Student: One tyrosine stands out among the leucines of this largely helical site, on an S-layer homology domain-containing protein from Cohnella.

The target is: MTREQLREQLVVLLYRYVQHNNRDITVTGDLSGFTDKDKIYDWANGSMKWAVGKGLISGIGNEMLDPSGTATRAEIAAILMRFLIGQDFI

The starting nanobody is: QVQLVESGGGLVQAGGSLRLSCAASGSILNAIAIGWYRQAPGKQRELVAAIAIFDIIVYADSVKGRFTLSRDNAKNTVYLQMNSLKPEDTAVYYCNVKLNRDYWGQGTQVTVSS

Predicted structure:
């Protein structure tokens, strides 16, 4: 996987890891505050809601998720840091 | 199935250095993250440093600039070089590999005396 991976694809990867390890995947975040929530592909919708609910993603500003946008290396590092720090994932 | 064996802990004076090693019994090349957590008495286990996918290395703010994480893929081993140690670094340090599941080492005690 390269650093050009779409934001959705990173979230799905982490979701699948958590699911495979029998960790909590039942949390669903509220996406109603994001103006572009309808741009999420169907295959990533559950994972994106989960990631928001777990605090792994909180948007890119201006009430936007930009789900199909490429993530910068800094954004990927921040998401991974939250994942690695989170007590739910330890 | 992967077993992790930590080594290199011990007692050291403040300002000193230690190098922790974590040897894995199988390939860890495809891990989502490989790194170190620590747990001090009465505290929750916390991230110290990890090498994650895309060769992204993350450090806890409290150790940035003092600790360096590295790996030797040929030996399936990850290293934590700890410099400028402080009493606040006193903890049991655990190797962690996030592969198909979480794998944890037994822990190695690091004690930093003032």
């Amino acid at each position: 996987m390269t650093r050009e991976q779409l934001r959705e694809q990173l979230v799905v990867l982490l979701y699948r890891y958590v699911q495979h390890n029998n960790r909590d995947i039942t949390v669903t975040g509220d996406l109603s505050g994001f103006t572009d929530k309808d741009k999420i592909y169907d295959w990533a919708n559950g994972s994106m809601k989960w990631a928001v609910g777990k605090g792994l993603i909180s948007g890119i500003g201006n009430e936007m998720l930009d789900p199909s946008g490429t993530a910068t290396r800094a954004e990927i590092a921040a998401i991974l840091m939250r994942f690695l720090i989170g007590q739910d994932f330890i | 199935q992967v077993q992790l064996v930590e080594s290199g802990g011990g007692l050291v004076q403040a300002g000193g250095s230690l190098r922790l090693s974590c040897a894995a019994s199988g390939s860890i090349l495809n891990a989502i993250a490989i790194g170190w957590y620590r747990q001090a008495p009465g505290k929750q286990r916390e991230l110290v440093a990890a090498i994650a996918i895309f060769d992204i290395i993350v450090y806890a703010d409290s150790v940035k600039g003092r600790f360096t994480l590295s790996r030797d893929n040929a030996k399936n081993t990850v290293y934590l070089q700890m410099n400028s140690l402080k009493p606040e670094d006193t903890a049991v340090y655990y190797c962690n590999v996030k592969l198909n599941r979480d794998y944890w080492g037994q822990g190695t005690q690091v004690t930093v005396s003032s």

How do they meet?

Tutor: That is the target's Tyr17, touched by the nanobody's CDR1 and CDR3. CDR2 lies along the target helix bearing Arg73 and Leu80, while framework residues meet target Met81 to Ile90. Numbering is sequential along each chain, not an antibody scheme. All structures and outcomes here are computed, not measured, so real binding may differ.

Student: What does I53M/I56V do in CDR2?

Tutor: It comes out level in the prediction, so the start remains the working design. Met53 trades target Leu80 for Leu13, and the shorter Val56 loses target Arg73 and Ile76.

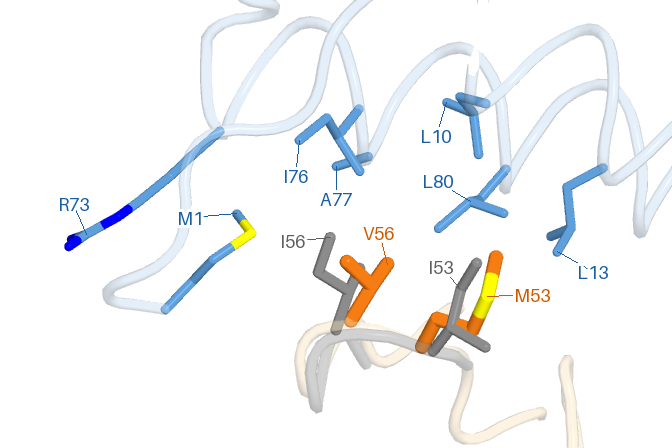
I53M/I56V near target Leu13, Ile76 and Leu80, with old side chains gray, new ones orange and target residues blue. Throughout, dashed lines are the polar contacts of just the one model drawn; some don't hold up in repeat predictions, and the text doesn't count them.

Student: And F54R/R101G?

Tutor: This is predicted to boost binding and becomes the working design. Arg54 gives up phenylalanine's packing on target Gln5 and Ile76 but keeps the backbone hydrogen bond to Arg73. In CDR3, Gly101 only grazes the target, as arginine did. The binder's Ile32 and Ala52 gain target Leu13 and Leu80 respectively, but neither substitution can take sole credit.

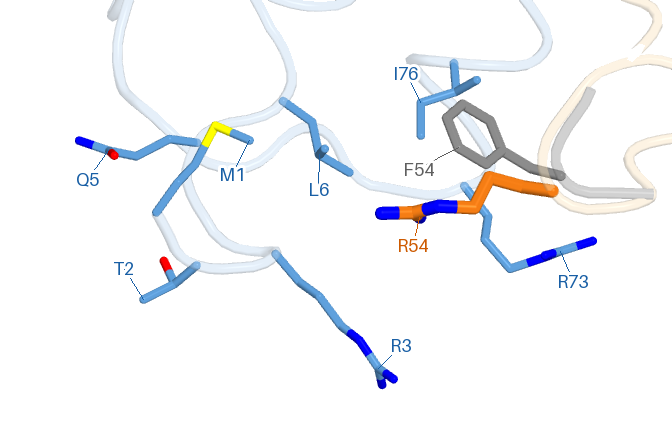
F54R beside target Gln5, Arg73 and Ile76.

Student: What about A52F/D55S?

Tutor: It falls far behind in the prediction. Phe52 reaches past target Leu80 to Leu10 and Leu14, while Ser55 makes no steady contact. The binder's Ala33, Tyr37 and Gln44 lose packing, so the ring may be levering the nanobody out of position.

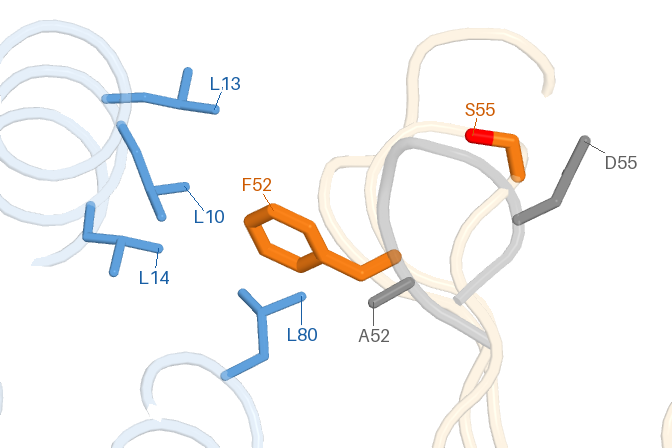
A52F/D55S with target Leu10, Leu14 and Leu80.

Student: How does R54Y/I56D fare?

Tutor: We expect a weaker binder. Tyr54 hydrogen-bonds to target Gln5 and packs against it and Ile76, but loses the backbone bond to Arg73. Asp56 swaps packing on target Ile76 and Ala77 for a salt bridge with Arg73, possibly a poor trade on a nonpolar patch.

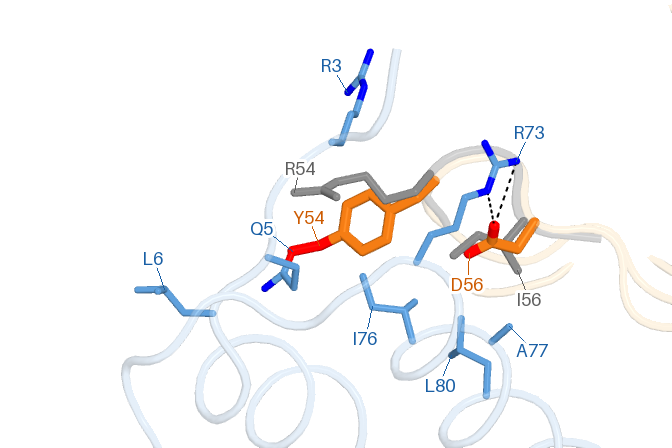
R54Y/I56D near target Gln5, Arg73 and Ile76.

Student: And A50R/R54P?

Tutor: Binding is predicted to diminish sharply, and no reliable complex emerges to explain why. Arginine might crowd target Leu84, which Ala50 just brushed, or proline might distort CDR2.

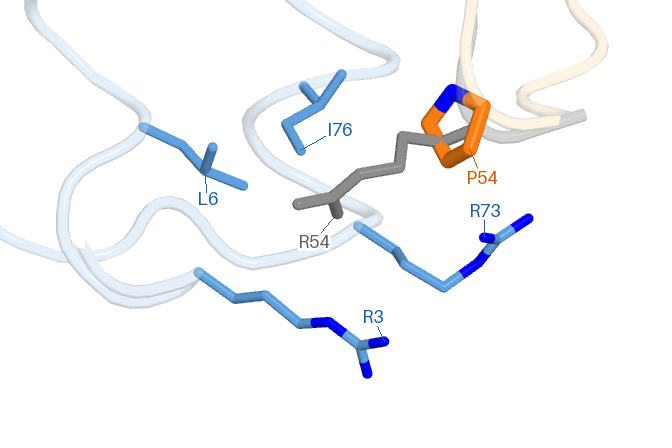
R54P overlaid on the earlier design's pose, near target Arg73 and Ile76.

Student: What happens with R54H/L99E?

Tutor: It outperforms the working design in silico and replaces it. His54 keeps the backbone bond to target Arg73, packs on Gln5 and Ile76, and hydrogen-bonds to Gln5. A compact polar ring plausibly suits this mixed surface. Glu99 in CDR3 only skims target Tyr17, like the leucine before it, though it could still contribute.

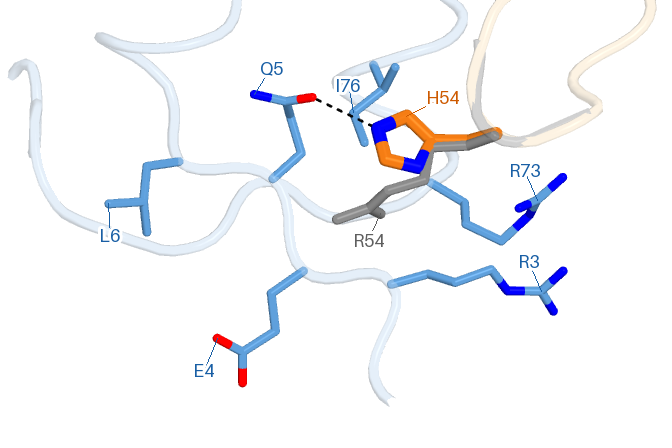
R54H with target Gln5, Arg73 and Ile76.

Student: How about A50V/I53H?

Tutor: That comes out behind in the prediction. Val50 gains target Leu84, and His53 keeps Leu80 while adding Leu13 and a hydrogen bond to Gln5. However, the binder's Leu47 loses target Met81, and its Lys98 loses a hydrogen bond to the backbone of target Phe89. Those losses may outweigh the gains.

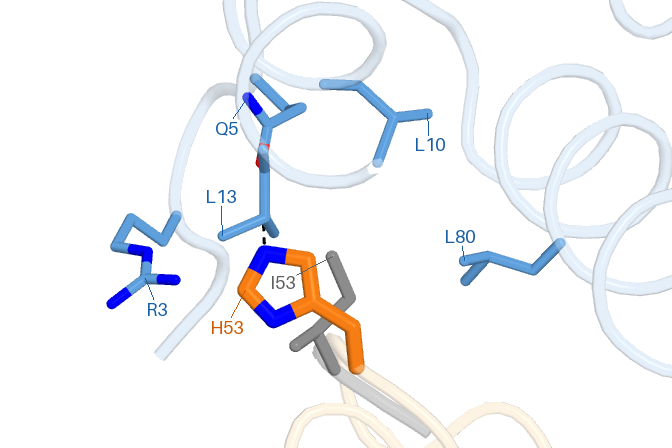
I53H among target Gln5, Leu13 and Leu80.

Student: And A33S/D102N?

Tutor: Predicted binding is about unchanged, so neither is carried forward. Ser33 in CDR1 rests on target Leu84 as alanine did. Asn102 in CDR3 keeps the contacts with target Tyr17 and Asn21 but loses the salt bridge to Arg23, which therefore looks dispensable.

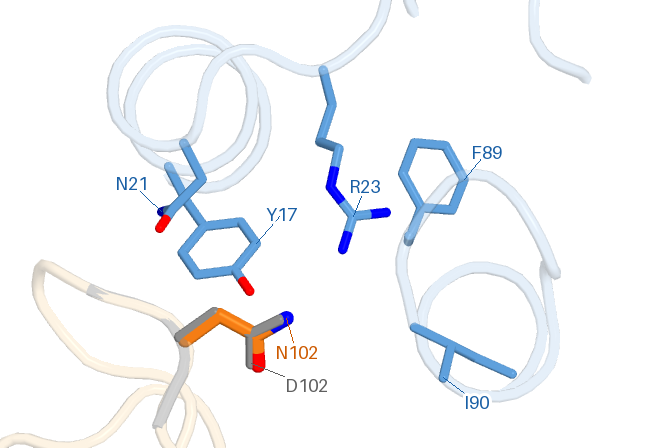
D102N near target Tyr17, Asn21 and Arg23.

Student: What does H54F/N100D do?

Tutor: It underperforms in silico. Phe54 adds packing on target Arg3 but cannot make histidine's hydrogen bond to Gln5. Asp100 retains the backbone bonds to target His20 and Asn21. The lost bond may matter, as may the new charge.

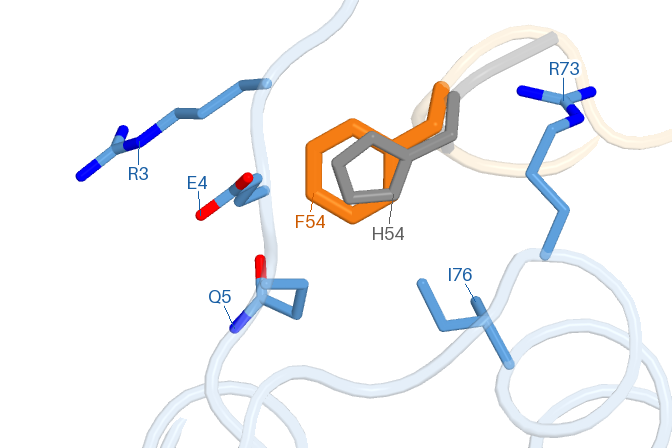
H54F with target Arg3, Gln5 and Ile76.

Student: And I53L/K98P?

Tutor: This is expected to be a much weaker binder, with no trustworthy pose. Lys98 in CDR3 had laid its long chain against target Tyr17, Phe83 and Leu84 and bonded to the Phe89 backbone. Proline lacks that reach and restricts the backbone, making it the likelier cause, though Leu53 isn't cleared.

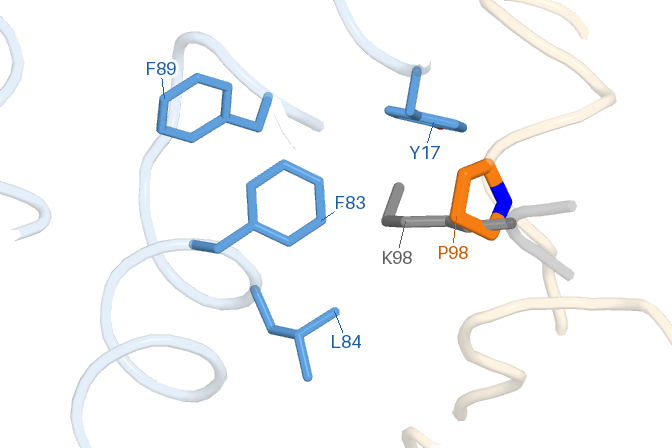
K98P superimposed on the earlier design's pose, by target Tyr17, Phe83 and Leu84.

Student: What about A33G/V58L?

Tutor: The prediction is roughly a tie, and the working design stays. Leu58 in CDR2 extends from target Met81 to Ala77 and Leu80. Gly33 and the binder's Leu47 both lose target Leu84, so the changes may cancel.

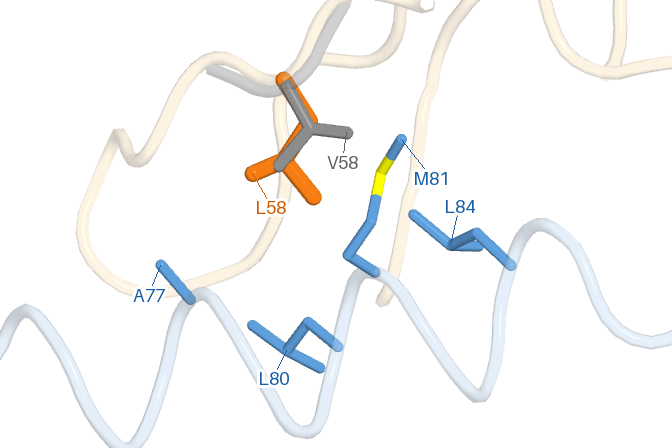
V58L against target Ala77, Leu80 and Met81.

Student: How does A33P/A52L turn out?

Tutor: It underperforms badly in silico, and the model cannot place it confidently. The alanines sat by target Leu84 and Leu80. Proline could bend CDR1, or leucine could be too bulky, but there are no contacts to settle it.

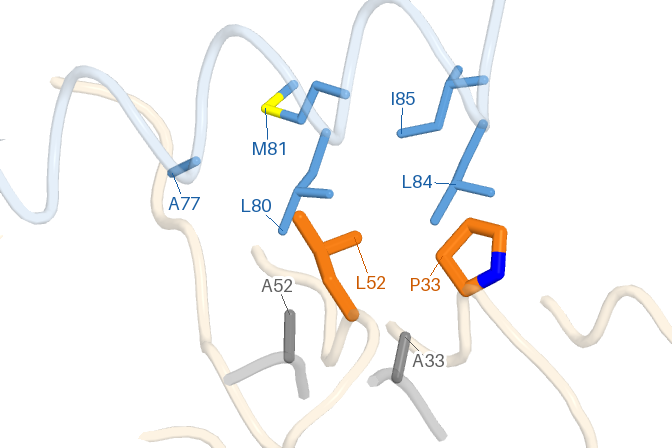
A33P/A52L near target Leu80 and Leu84.

Student: And A52V/D102N?

Tutor: It comes out ahead in the prediction and becomes the working design. Val52 packs on target Leu80, which alanine hardly reached, and the binder's Ile53 shifts from Leu80 to target Leu13 and Ile76. Asn102 keeps only its backbone bond to target Asn21. Since D102N was neutral alongside A33S, valine filling a small gap is the likelier explanation, though it isn't isolated.

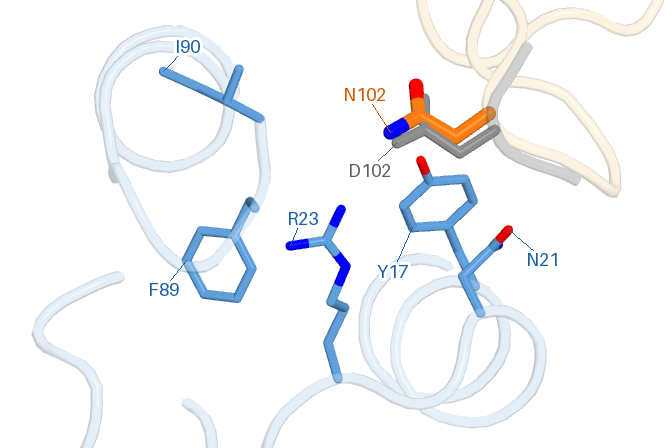
D102N beside target Tyr17, Asn21 and Arg23.

Student: What happens with A33G/V52F?

Tutor: It is predicted to diminish binding greatly. Phe52 touches target Leu80 and Leu84, but Gly33 loses Leu84 and the binder's Ile53 loses target Ile76. A33G was tolerated alongside V58L, whereas both Phe52 designs fall far behind, suggesting the ring is too large.

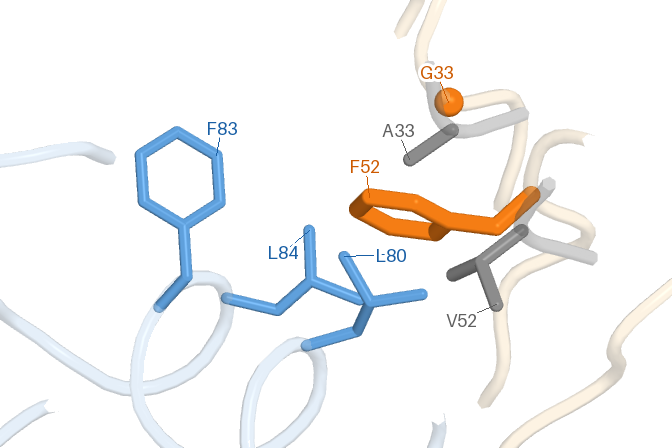
A33G/V52F with target Leu80, Phe83 and Leu84.

Student: And H54F/N102D?

Tutor: A weaker binder is expected. Asp102 restores the contacts with target Tyr17 and the salt bridge to Arg23. Phe54 adds packing on target Arg3 and Ile76 but again forfeits the Gln5 hydrogen bond. Both returns to phenylalanine trail, which points toward histidine here.

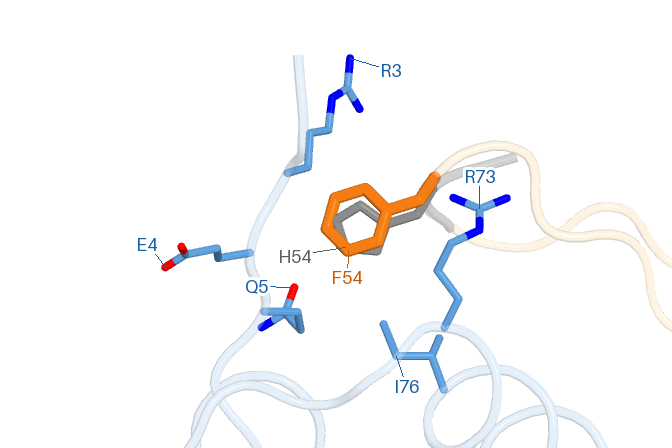
H54F near target Arg3, Gln5 and Arg73.

Student: How about G101P/N102L?

Tutor: It lands far behind in the prediction. Pro101 scarcely meets the target, and Leu102 keeps the backbone bond to target Asn21. Yet the binder's Lys98 and Asn100 lose their hydrogen bonds to target Phe89 and Asn21 respectively, so proline may be reshaping CDR3.

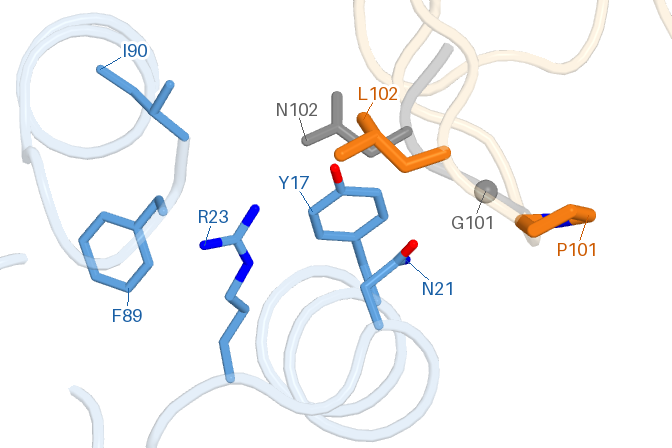
G101P/N102L near target Tyr17, Asn21 and Phe89.

Student: And Y59N/G101Y?

Tutor: This underperforms in silico. Asn59 in CDR2 stays marginal to target Met81, as tyrosine was. Tyr101 packs on and hydrogen-bonds to target His20, unlike glycine, but the binder's His54 loses target Gln5 and its Ile53 trades Leu13 for Leu80. Gripping one edge may loosen the other.

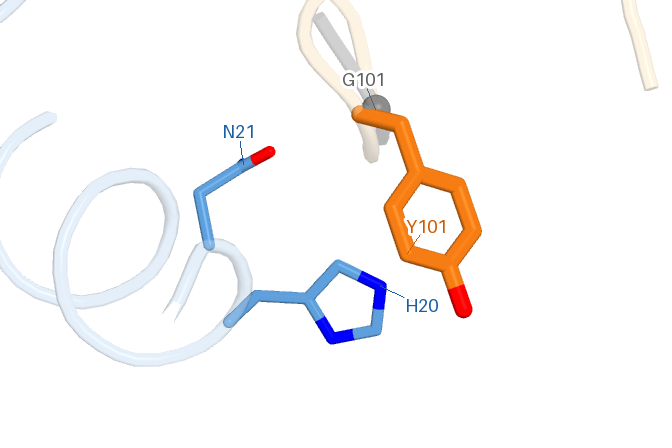
G101Y beside target His20 and Asn21.

Student: Which design is best overall?

Tutor: The one carrying A52V/F54H/L99E/R101G/D102N. It is expected to be a much stronger binder than the start, and its modelled interface is confident.

Its sequence is: QVQLVESGGGLVQAGGSLRLSCAASGSILNAIAIGWYRQAPGKQRELVAAIVIHDIIVYADSVKGRFTLSRDNAKNTVYLQMNSLKPEDTAVYYCNVKENGNYWGQGTQVTVSS

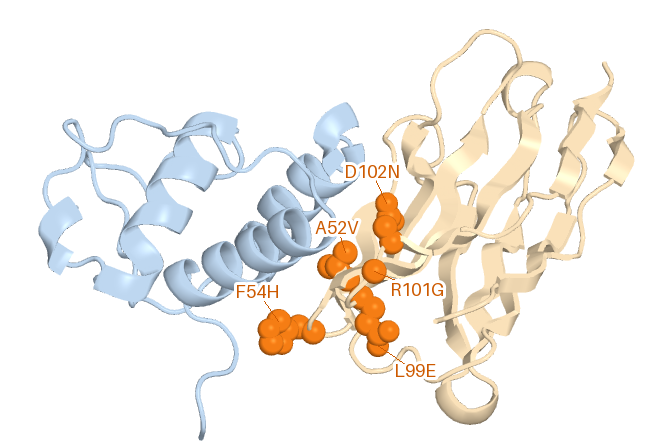
The final complex, with the target pale blue, the binder pale orange and side chains that differ from the start as orange spheres.

Student: So what does this target want from a binder?

Tutor: The predictions favor moderately sized nonpolar side chains against its helices. The binder's Ile32, Ala33, Val52, Ile53, Ile56 and Val58 cover target Leu13, Tyr17, Ile76, Ala77, Leu80, Met81 and Leu84. Framework Tyr37, Gln44, Arg45, Leu47 and Trp104 hold the target's C-terminal stretch throughout the best design's pose.

At the edges, they favor a polar ring at binder position 54 for target Gln5, with its backbone bonded to Arg73, and a long lysine at 98 reaching target Tyr17, Phe83, Leu84 and Phe89. Glycine at 101 accompanies backbone bonds from 100 and 102 to target Asn21, and 102 seems not to need a charge.

They disfavor leucine or phenylalanine at 52, trading the packing at 56 for a salt bridge, and proline at any CDR position tried. Because substitutions come in pairs, these remain inferences, but added contacts often fail to pay when established ones are lost.